The surface of the target covered by the binder was mostly greasy, with a polar strip along one side. The target was an antitoxin Xre/MbcA/ParS-like toxin-binding domain-containing protein from Alteromonadales, and the binder was an 84-residue helical minibinder. Nothing here was measured: a structure prediction model supplied the complexes, and the effect of each sequence change was inferred from how well that model rated the interface.

Target sequence: MLDEYAVIKAQKILQNWKASSVQIDSILPLGVNETELEERSRLILQIDQALKIMFNNPDNINGFMRMPNHNGTFKGKTPLEVVSSGGLNELIKVLDHLKEGLFIK

Starting binder sequence: GLEILEEIIEFLKELKEKSKKEGQPLYALFLEEGVEKLEILKEIAEKSGKGEKVNKFFEKNEEKFRKDPLAIFYSFKTLSEILQ

This is the structural model for those sequences.
Amino acid sequence: MLDEYAVIKAQKILQNWKASSVQIDSILPLGVNETELEERSRLILQIDQALKIMFNNPDNINGFMRMPNHNGTFKGKTPLEVVSSGGLNELIKVLDHLKEGLFIK
Amino acid sequence: GLEILEEIIEFLKELKEKSKKEGQPLYALFLEEGVEKLEILKEIAEKSGKGEKVNKFFEKNEEKFRKDPLAIFYSFKTLSEILQ
Repeated sequence: MLDEYAVIKAQKILQNWKASSVQIDSILPLGVNETELEERSRLILQIDQALKIMFNNPDNINGFMRMPNHNGTFKGKTPLEVVSSGGLNELIKVLDHLKEGLFIK
Repeated sequence: GLEILEEIIEFLKELKEKSKKEGQPLYALFLEEGVEKLEILKEIAEKSGKGEKVNKFFEKNEEKFRKDPLAIFYSFKTLSEILQ
């Protein structure tokens, strides 16, 4: 039972991050099973929500994904590059990184 | 009290202007938001009497923040703990 709205929202978020069509196909491959597609979509939505807590300016919210980041999670790559190369596990790593940095006690 | 934090704020302001002149307006927007958040933090630290602890946090991390200003945005969890 695929949540098509979550997939469409995730695709829009990837476009806002200015991911290329190749990057979108890597991050959110429509050919995977429905469970994995929903999980990837939810992770993308949660990353977007975390960025909106971190930044107020939409250009900074979306621009974070395109800025080289020297934190150990990103190792000098952009967050967009990280999630494009690793798929589901890299989405989890990026989300966990953001949640850890943003939580107050 | 908050001398190191003030130095970091001034550094970010200078880097913001340099970024605008060098054609990096998106990075300048990150720096502008960073300055805004740190100015608010400074006011909270002064009012709460926790200025020395907050300043020591920035002293410990000054080199990291000067090399990677984006790291400042991850520091608010730790700073919130200090302010409690």

In the starting model, two binder helices did most of the work. From helix 2, the binder's Phe30 sat among the target's Phe55, Asn60, Gly63, Phe64 and Met67, while Tyr27 also lay against Met67. Glu33 rested on Phe55 and Asn56 and hydrogen-bonded to Asn60 and to the backbone of Asn56. The backbone of Leu29 made another hydrogen bond to Asn60. From helix 4, Phe73 covered Met54 and Phe55, Tyr74 reached Met54, His97 and Gly101 with a hydrogen bond to His97, and Lys77 lay along Phe103. Each variant below changed the working design, meaning the best design so far.

The first variant carried Phe73Met, on helix 4. Phe73 had placed its aromatic ring over the target's Met54 and Phe55. The substitution was strongly disfavored by the calculation, and the working design stayed as it was. The model no longer settled on a reliable placement for the binder. Methionine is greasy but has no ring, so a likely reason is the loss of a flat aromatic face against Phe55.

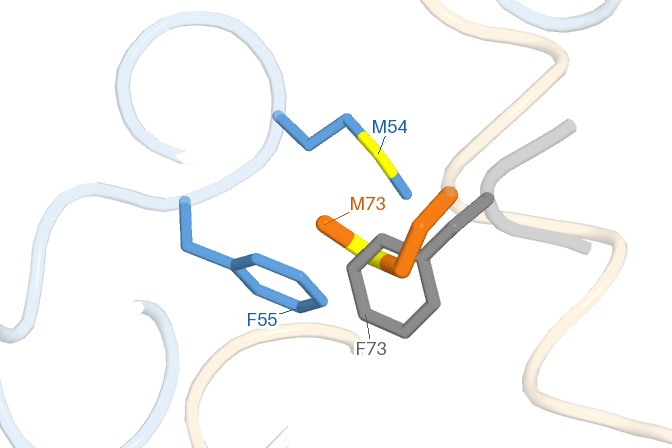
Phe73Met, with the old side chain in gray, the new one in orange and the target's Met54 and Phe55 in blue. Dashes in these pictures mark polar contacts in a single prediction; the text follows the consensus of the predictions, so the two can differ.

The next variant carried Lys77Leu, one helical turn further along. Lys77 had lain against the target's Phe103 through the carbon chain beneath its charge. The calculation was indifferent, and lysine was kept. Leu77 only grazed the target's Ile53 and Leu102, so one modest contact had probably been exchanged for others of similar worth.

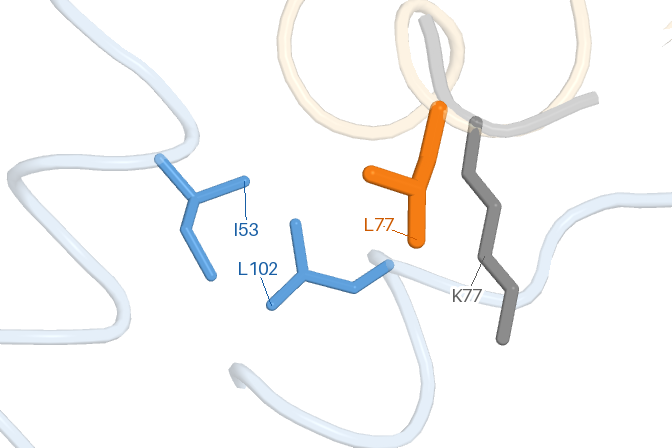
Lys77Leu near the target's Ile53 and Leu102, with the old binder laid onto the new pose.

Three helix 2 substitutions came together in the following variant: Leu26Ser + Tyr27Gly + Glu33Leu. Leu26 had lightly brushed the target's Asp59, Asn60 and Arg66, Tyr27 had covered Met67, and Glu33 had held its hydrogen bonds to Asn56 and Asn60. The calculation strongly disfavored the set, and none of it was kept. No dependable placement remained. The set removed greasy bulk at two positions and a charged hydrogen-bonding group at the third, which may explain the result, but the shares cannot be separated.

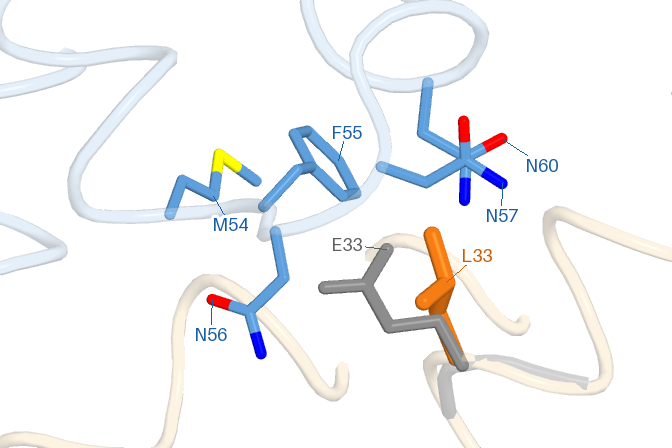
Glu33Leu, with the variant laid onto the earlier design's pose, near the target's Met54, Phe55, Asn56, Asn57 and Asn60.

Ala71Ile came next, on helix 4. Ala71 had made no steady contact with the target. This substitution was strongly favored by the calculation, and Ile71 was carried forward in the working design. The new side chain nestled against the target's Ile104, a greasy match that alanine was probably too small to make. Contacts also appeared elsewhere: the binder's Phe57 lay against Lys105, while the side chains of Lys60 and Thr78 hydrogen-bonded to the backbones of Lys105 and Ile104.

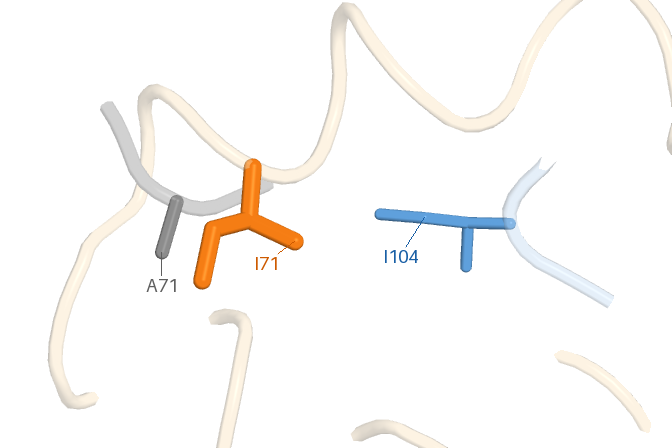
Ala71Ile beside the target's Ile104.

Glu33Asp + Phe73Tyr was then tried on the Ile71 design. Glu33 now hydrogen-bonded to the backbones of the target's Asn56 and Asn57 as well as to Asn60, and Phe73 lay on Phe55. The pair was strongly disfavored by the calculation, and both original residues stayed. The predicted placement became unreliable. Aspartate keeps the negative charge on a shorter side chain, so reduced reach is a plausible cause, though the added hydroxyl of Tyr73 could equally have contributed.

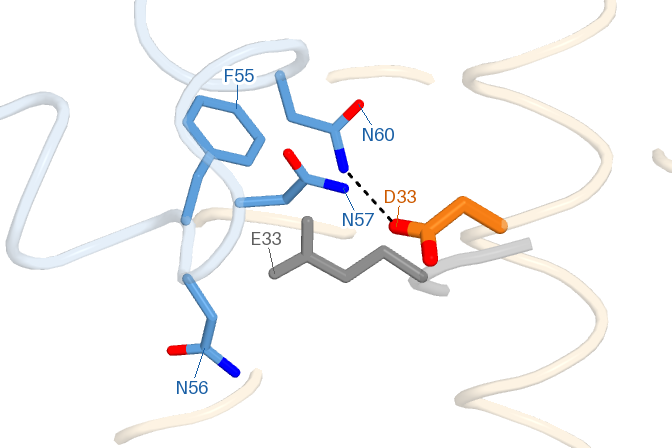
Glu33Asp near the target's Phe55, Asn56, Asn57 and Asn60.

Another pair, Asp68Gln + Tyr74Pro, joined a loop position to helix 4. Asp68 had only skimmed the target's Asn71. Tyr74 had touched Met54, His97, Gly101 and Ile104 and hydrogen-bonded to His97. The calculation strongly disfavored this variant too, leaving the working design unchanged, and the binder lost its confident placement. Proline has neither an aromatic ring nor a hydroxyl to replace what Tyr74 offered, which probably mattered, although the pair did not isolate it.

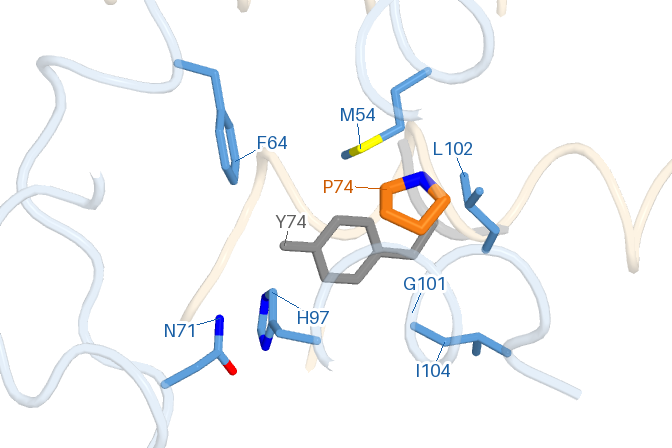
Tyr74Pro, with the variant laid onto the earlier design's pose, near the target's Met54, Phe64, Asn71, His97, Gly101, Leu102 and Ile104.

Tyr74Val tested the same tyrosine alone, with the same contacts to Met54, His97, Gly101 and Ile104 and the same hydrogen bond at stake. Again the substitution was strongly disfavored by the calculation, and Tyr74 remained. Here the effect belonged to one position. Valine is greasy but small and cannot form a side-chain hydrogen bond, so the loss of the ring, the hydroxyl or both probably left this area poorly filled.

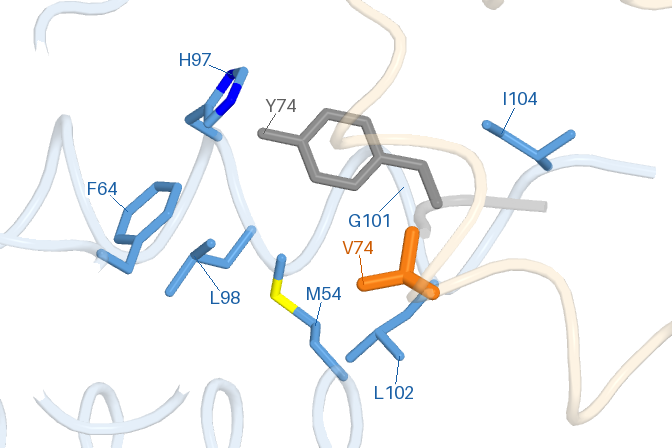
Tyr74Val near the target's Met54, Phe64, His97, Leu98, Gly101, Leu102 and Ile104.

Leu26Met + Tyr27Phe + Leu29Tyr returned to helix 2. Leu26 now lay against the target's Gly63 and Met67, Tyr27 covered Met67, and the backbone of Leu29 hydrogen-bonded to Asn60. The calculation strongly disfavored the trio, and all three original residues were retained. Most of the contacts nevertheless survived: Met26 kept both neighbors and position 29 kept its backbone bond, while Phe27 merely skimmed Met67. That weaker touch hardly accounts for so large a drop, so the contacts leave this result largely unexplained.

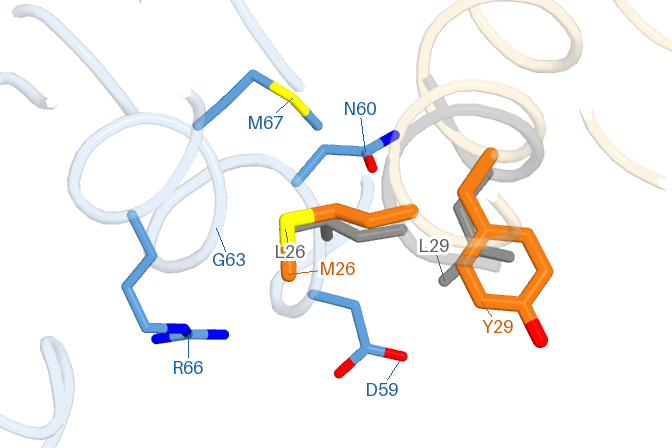
Leu26Met and Leu29Tyr near the target's Asp59, Asn60, Gly63, Arg66 and Met67.

Leu70Phe came next, near the start of helix 4. Leu70 had made only slight contact with the target's Met67. The calculation rated the variant level with the working design, so leucine stayed. Phe70 did reach new greasy partners, Phe55 and Phe64, and the binder's Phe73 regained Met54. The larger ring evidently fitted in the model, but the extra contact brought no clear predicted benefit.

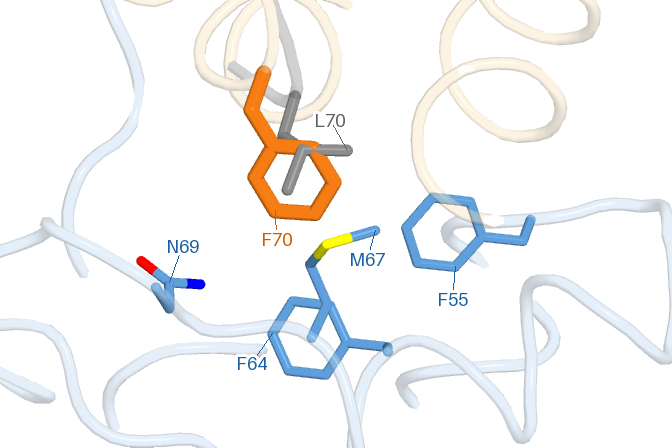
Leu70Phe near the target's Phe55, Phe64, Met67 and Asn69.

Phe30Trp + Lys77Phe placed larger aromatic groups on both helices. Phe30 had been surrounded by the target's Phe55, Asn60, Gly63, Phe64 and Met67, and Lys77 had lain along Phe103. The pair was strongly disfavored by the calculation and went no further. The model lost its confident placement. Tryptophan may have been too large for the space occupied by Phe30, but Lys77Phe changed at the same time and may share the blame.

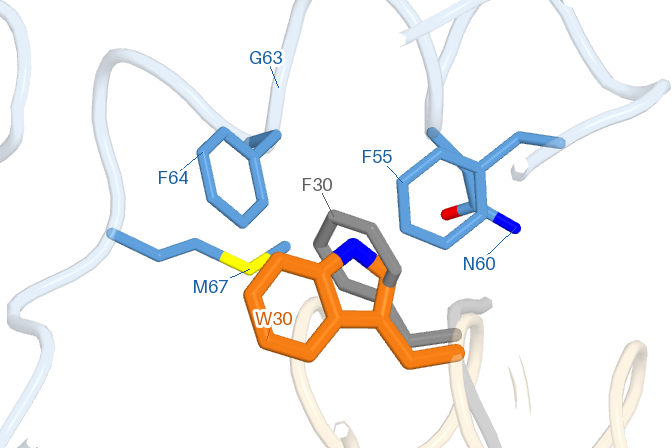
Phe30Trp near the target's Phe55, Asn60, Gly63, Phe64 and Met67.

The next variant combined Phe30Tyr + Tyr74Phe + Lys77Ala. It added a hydroxyl at the crowded Phe30 site, removed the one that could hydrogen-bond to the target's His97, and trimmed the chain lying on Phe103. Once more the calculation came out strongly against the change, and the working design stood. No reliable placement was left for any of the three new residues. A polar group added in greasy surroundings and a lost hydrogen bond are both plausible costs, but their shares are unknown.

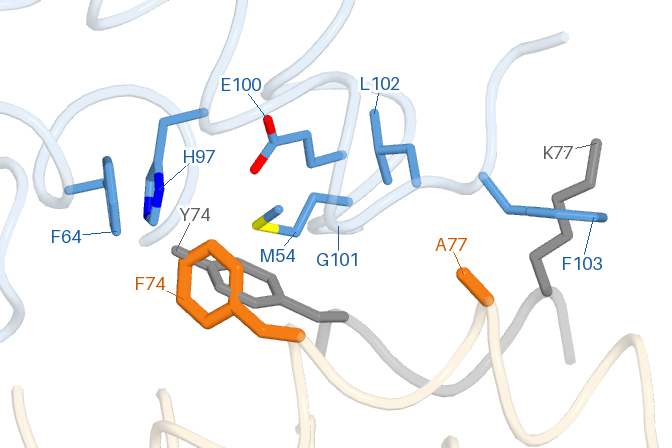
Tyr74Phe and Lys77Ala near the target's Met54, Phe64, His97, Glu100, Gly101, Leu102 and Phe103.

Leu29Ser + Leu79Phe followed. The backbone of Leu29 had hydrogen-bonded to the target's Asn60, while its side chain had added no listed contact. Leu79, on helix 4, had not steadily touched the target. The pair was favored by the calculation, and Ser29 and Phe79 joined Ile71 in the working design. Ser29 kept the backbone bond and added a side-chain hydrogen bond to Asn60, a natural match between polar groups. Phe79 still made no steady target contact, but its share of the gain was not separated.

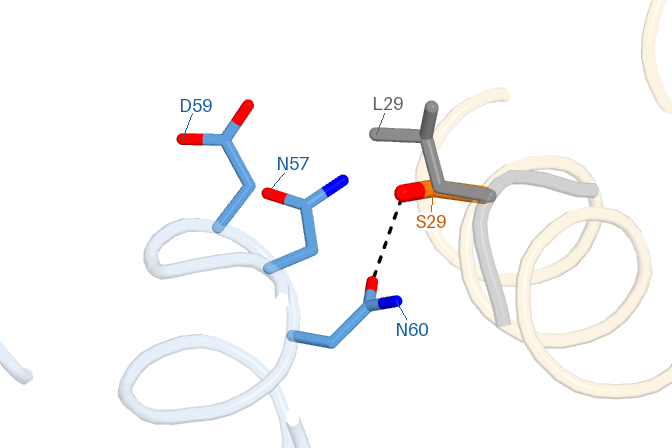
Leu29Ser near the target's Asn57, Asp59 and Asn60.

Ser29His + Lys60Trp then altered two polar contacts. Ser29 had bonded to the target's Asn60 through both backbone and side chain, and Lys60 had lain against Lys105 while hydrogen-bonding to its backbone. This pair was strongly disfavored by the calculation, so serine and lysine were kept. His29 retained only the backbone bond, and Trp60 made no steady contact. Ile71 and Thr78 also lost their contacts with Ile104. The loss of polar partners on both sides probably contributed, without showing which substitution cost more.

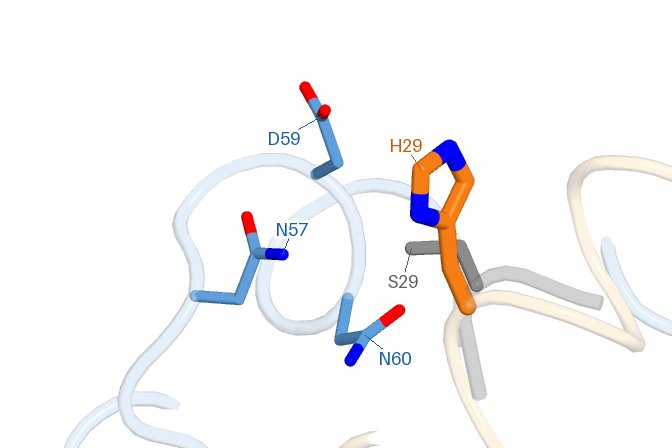
Ser29His near the target's Asn57, Asp59 and Asn60.

Asp68Glu was tried alone in the loop before helix 4, where Asp68 now had no steady target contact. The calculation saw no real difference, and aspartate stayed in place. Glu68 brushed the target's His70 and Asn71. The substitution preserved the negative charge and lengthened the side chain slightly, so a small effect at this edge of the interface was unsurprising.

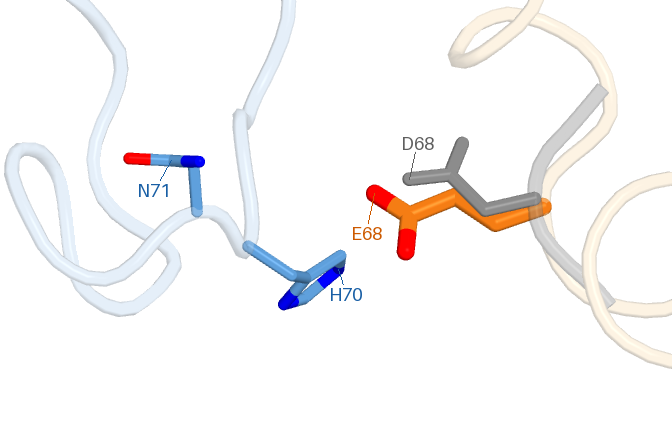
Asp68Glu near the target's His70 and Asn71.

Glu33His + Tyr74Trp changed two strongly engaged positions. Glu33 had rested on Phe55 and Asn56 and hydrogen-bonded to Asn60 and to the backbones of Asn56 and Asn57. Tyr74 had lain against Met54 and His97, with its hydrogen bond to His97. The calculation strongly disfavored the pair, and both residues were restored. The binder's placement was again uncertain. Histidine lacks glutamate's full negative charge and tryptophan is bulkier than tyrosine, so either could have upset the fit.

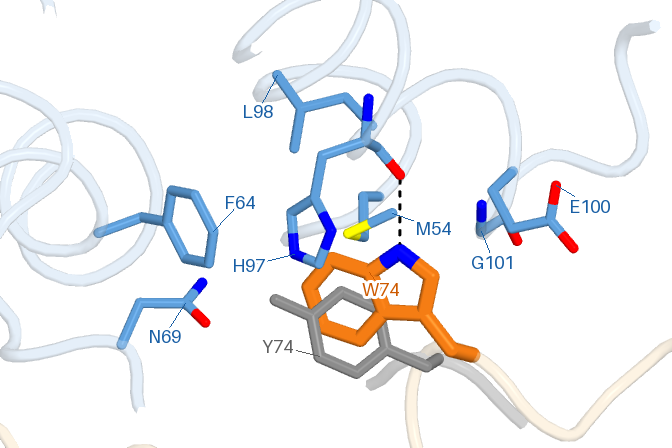
Tyr74Trp near the target's Met54, Phe64, Asn69, His97, Leu98, Glu100 and Gly101.

Ser29Tyr put a large aromatic side chain where the small serine had held its two kinds of hydrogen bond to the target's Asn60. On its own, this substitution was strongly disfavored by the calculation, and Ser29 was kept. The model no longer gave a trustworthy placement. Tyrosine also carries a hydroxyl, so polarity alone was evidently not enough; its much greater size is the likelier problem.

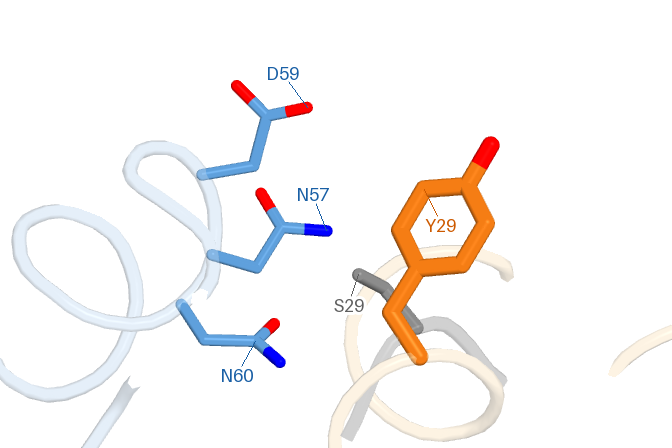
Ser29Tyr near the target's Asn57, Asp59 and Asn60.

Ser29Asn offered a smaller polar replacement at the same position, with the same bonds to Asn60 at stake. It too was strongly disfavored by the calculation, so serine remained. Asn29 kept the backbone hydrogen bond to the target's Asn60 but lost the side-chain one. That loss probably contributed, and it suggests that being polar was less important than having a side chain of suitable size and shape.

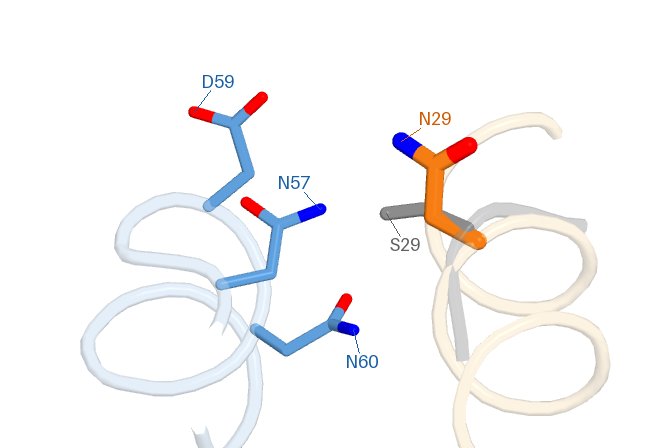
Ser29Asn near the target's Asn57, Asp59 and Asn60.

Val35Ile + Ile40Lys + Lys77Pro mixed two positions that did not steadily touch the target with one that did. Val35 and Ile40 lay on helix 2, away from any steady contact, while Lys77 still covered Phe103. The trio was disfavored by the calculation, though less severely than many earlier variants, and was not adopted. Pro77 kept the contact with Phe103, and positions 35 and 40 stayed clear of the target, so the contacts do not explain the drop. A charge replacing greasy Ile40 may have unsettled the binder itself, but this remains a guess.

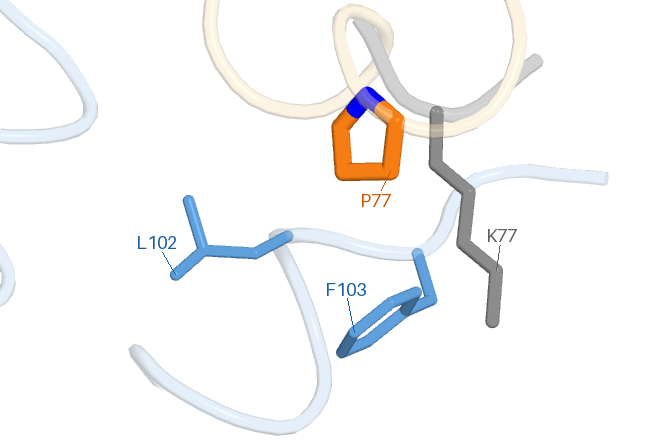
Lys77Pro near the target's Leu102 and Phe103.

Gly34Leu + Asp68Glu + Lys77Pro brought two earlier substitutions together with a new one. Gly34, on helix 2, and Asp68, in the loop, had no steady target contact, while Lys77 lay on Phe103. This trio was favored by the calculation, and all three substitutions entered the working design. Pro77 now touched both Leu102 and Phe103, and Glu68 brushed His70, but Ile71 and Thr78 lost their contacts with Ile104. Uncharged proline suited that greasy pair, which may have helped, yet the gain cannot be assigned to any one substitution.

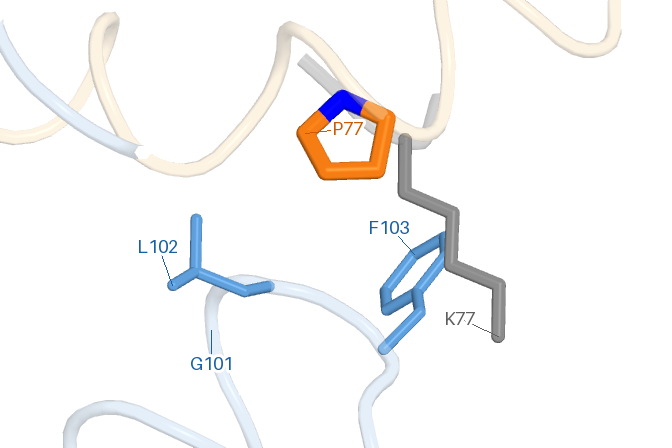
Lys77Pro near the target's Gly101, Leu102 and Phe103.

That last variant was the best design overall. It combined Leu29Ser, Gly34Leu, Asp68Glu, Ala71Ile, Lys77Pro and Leu79Phe, and the calculation strongly favored it over the starting design.

Final binder sequence: GLEILEEIIEFLKELKEKSKKEGQPLYASFLEELVEKLEILKEIAEKSGKGEKVNKFFEKNEEKFRKEPLIIFYSFPTFSEILQ

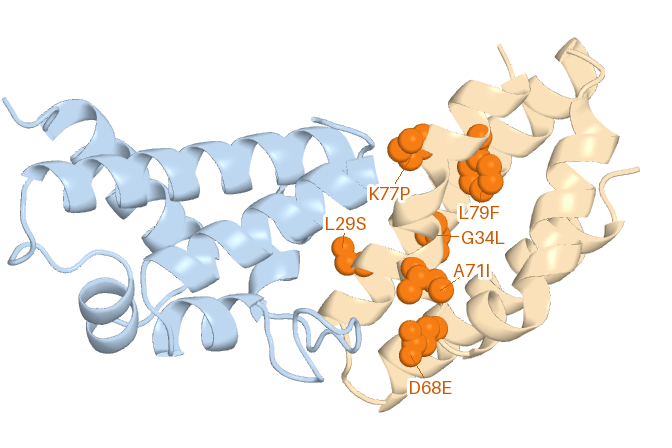
The whole final complex, with the target in pale blue, the binder in pale orange and the side chains that differ from the start as orange spheres.

Taken together, the predictions favored a binder that set aromatic side chains into the target's greasy patches and small or charged polar groups beside its asparagines. Tyr74 had the clearest support: valine alone was strongly disfavored, and proline, phenylalanine and tryptophan all fell in disfavored combinations. An aromatic ring with a hydroxyl, set against Met54 and His97, was the safest choice. At position 73, phenylalanine was preferred over methionine for covering Phe55, while tyrosine was tested only in company.

On helix 2, Phe30 suited the pocket formed by Phe55, Asn60, Gly63, Phe64 and Met67. Tryptophan and tyrosine there appeared only in disfavored combinations, so the case for phenylalanine is good but not isolated. The same caution applies to Glu33, whose length and charge matched Asn56, Asn57 and Asn60, and to Leu26 and Tyr27 near Met67. Position 29 called for a small side chain able to hydrogen-bond to Asn60: serine arrived in a favored pair, whereas tyrosine and asparagine were each strongly disfavored alone.

Near the target's end, a greasy residue at position 71 was well supported by the isolated gain from isoleucine, even though its contact with Ile104 was absent from the final model. Position 77 was more forgiving: leucine was neutral, and proline appeared in both a favored and a disfavored set. What the predictions most advised against was shrinking or reshaping the central aromatics, enlarging position 29, or giving up the hydrogen bonds to Asn60 and His97. Whether the final design truly binds remains unknown.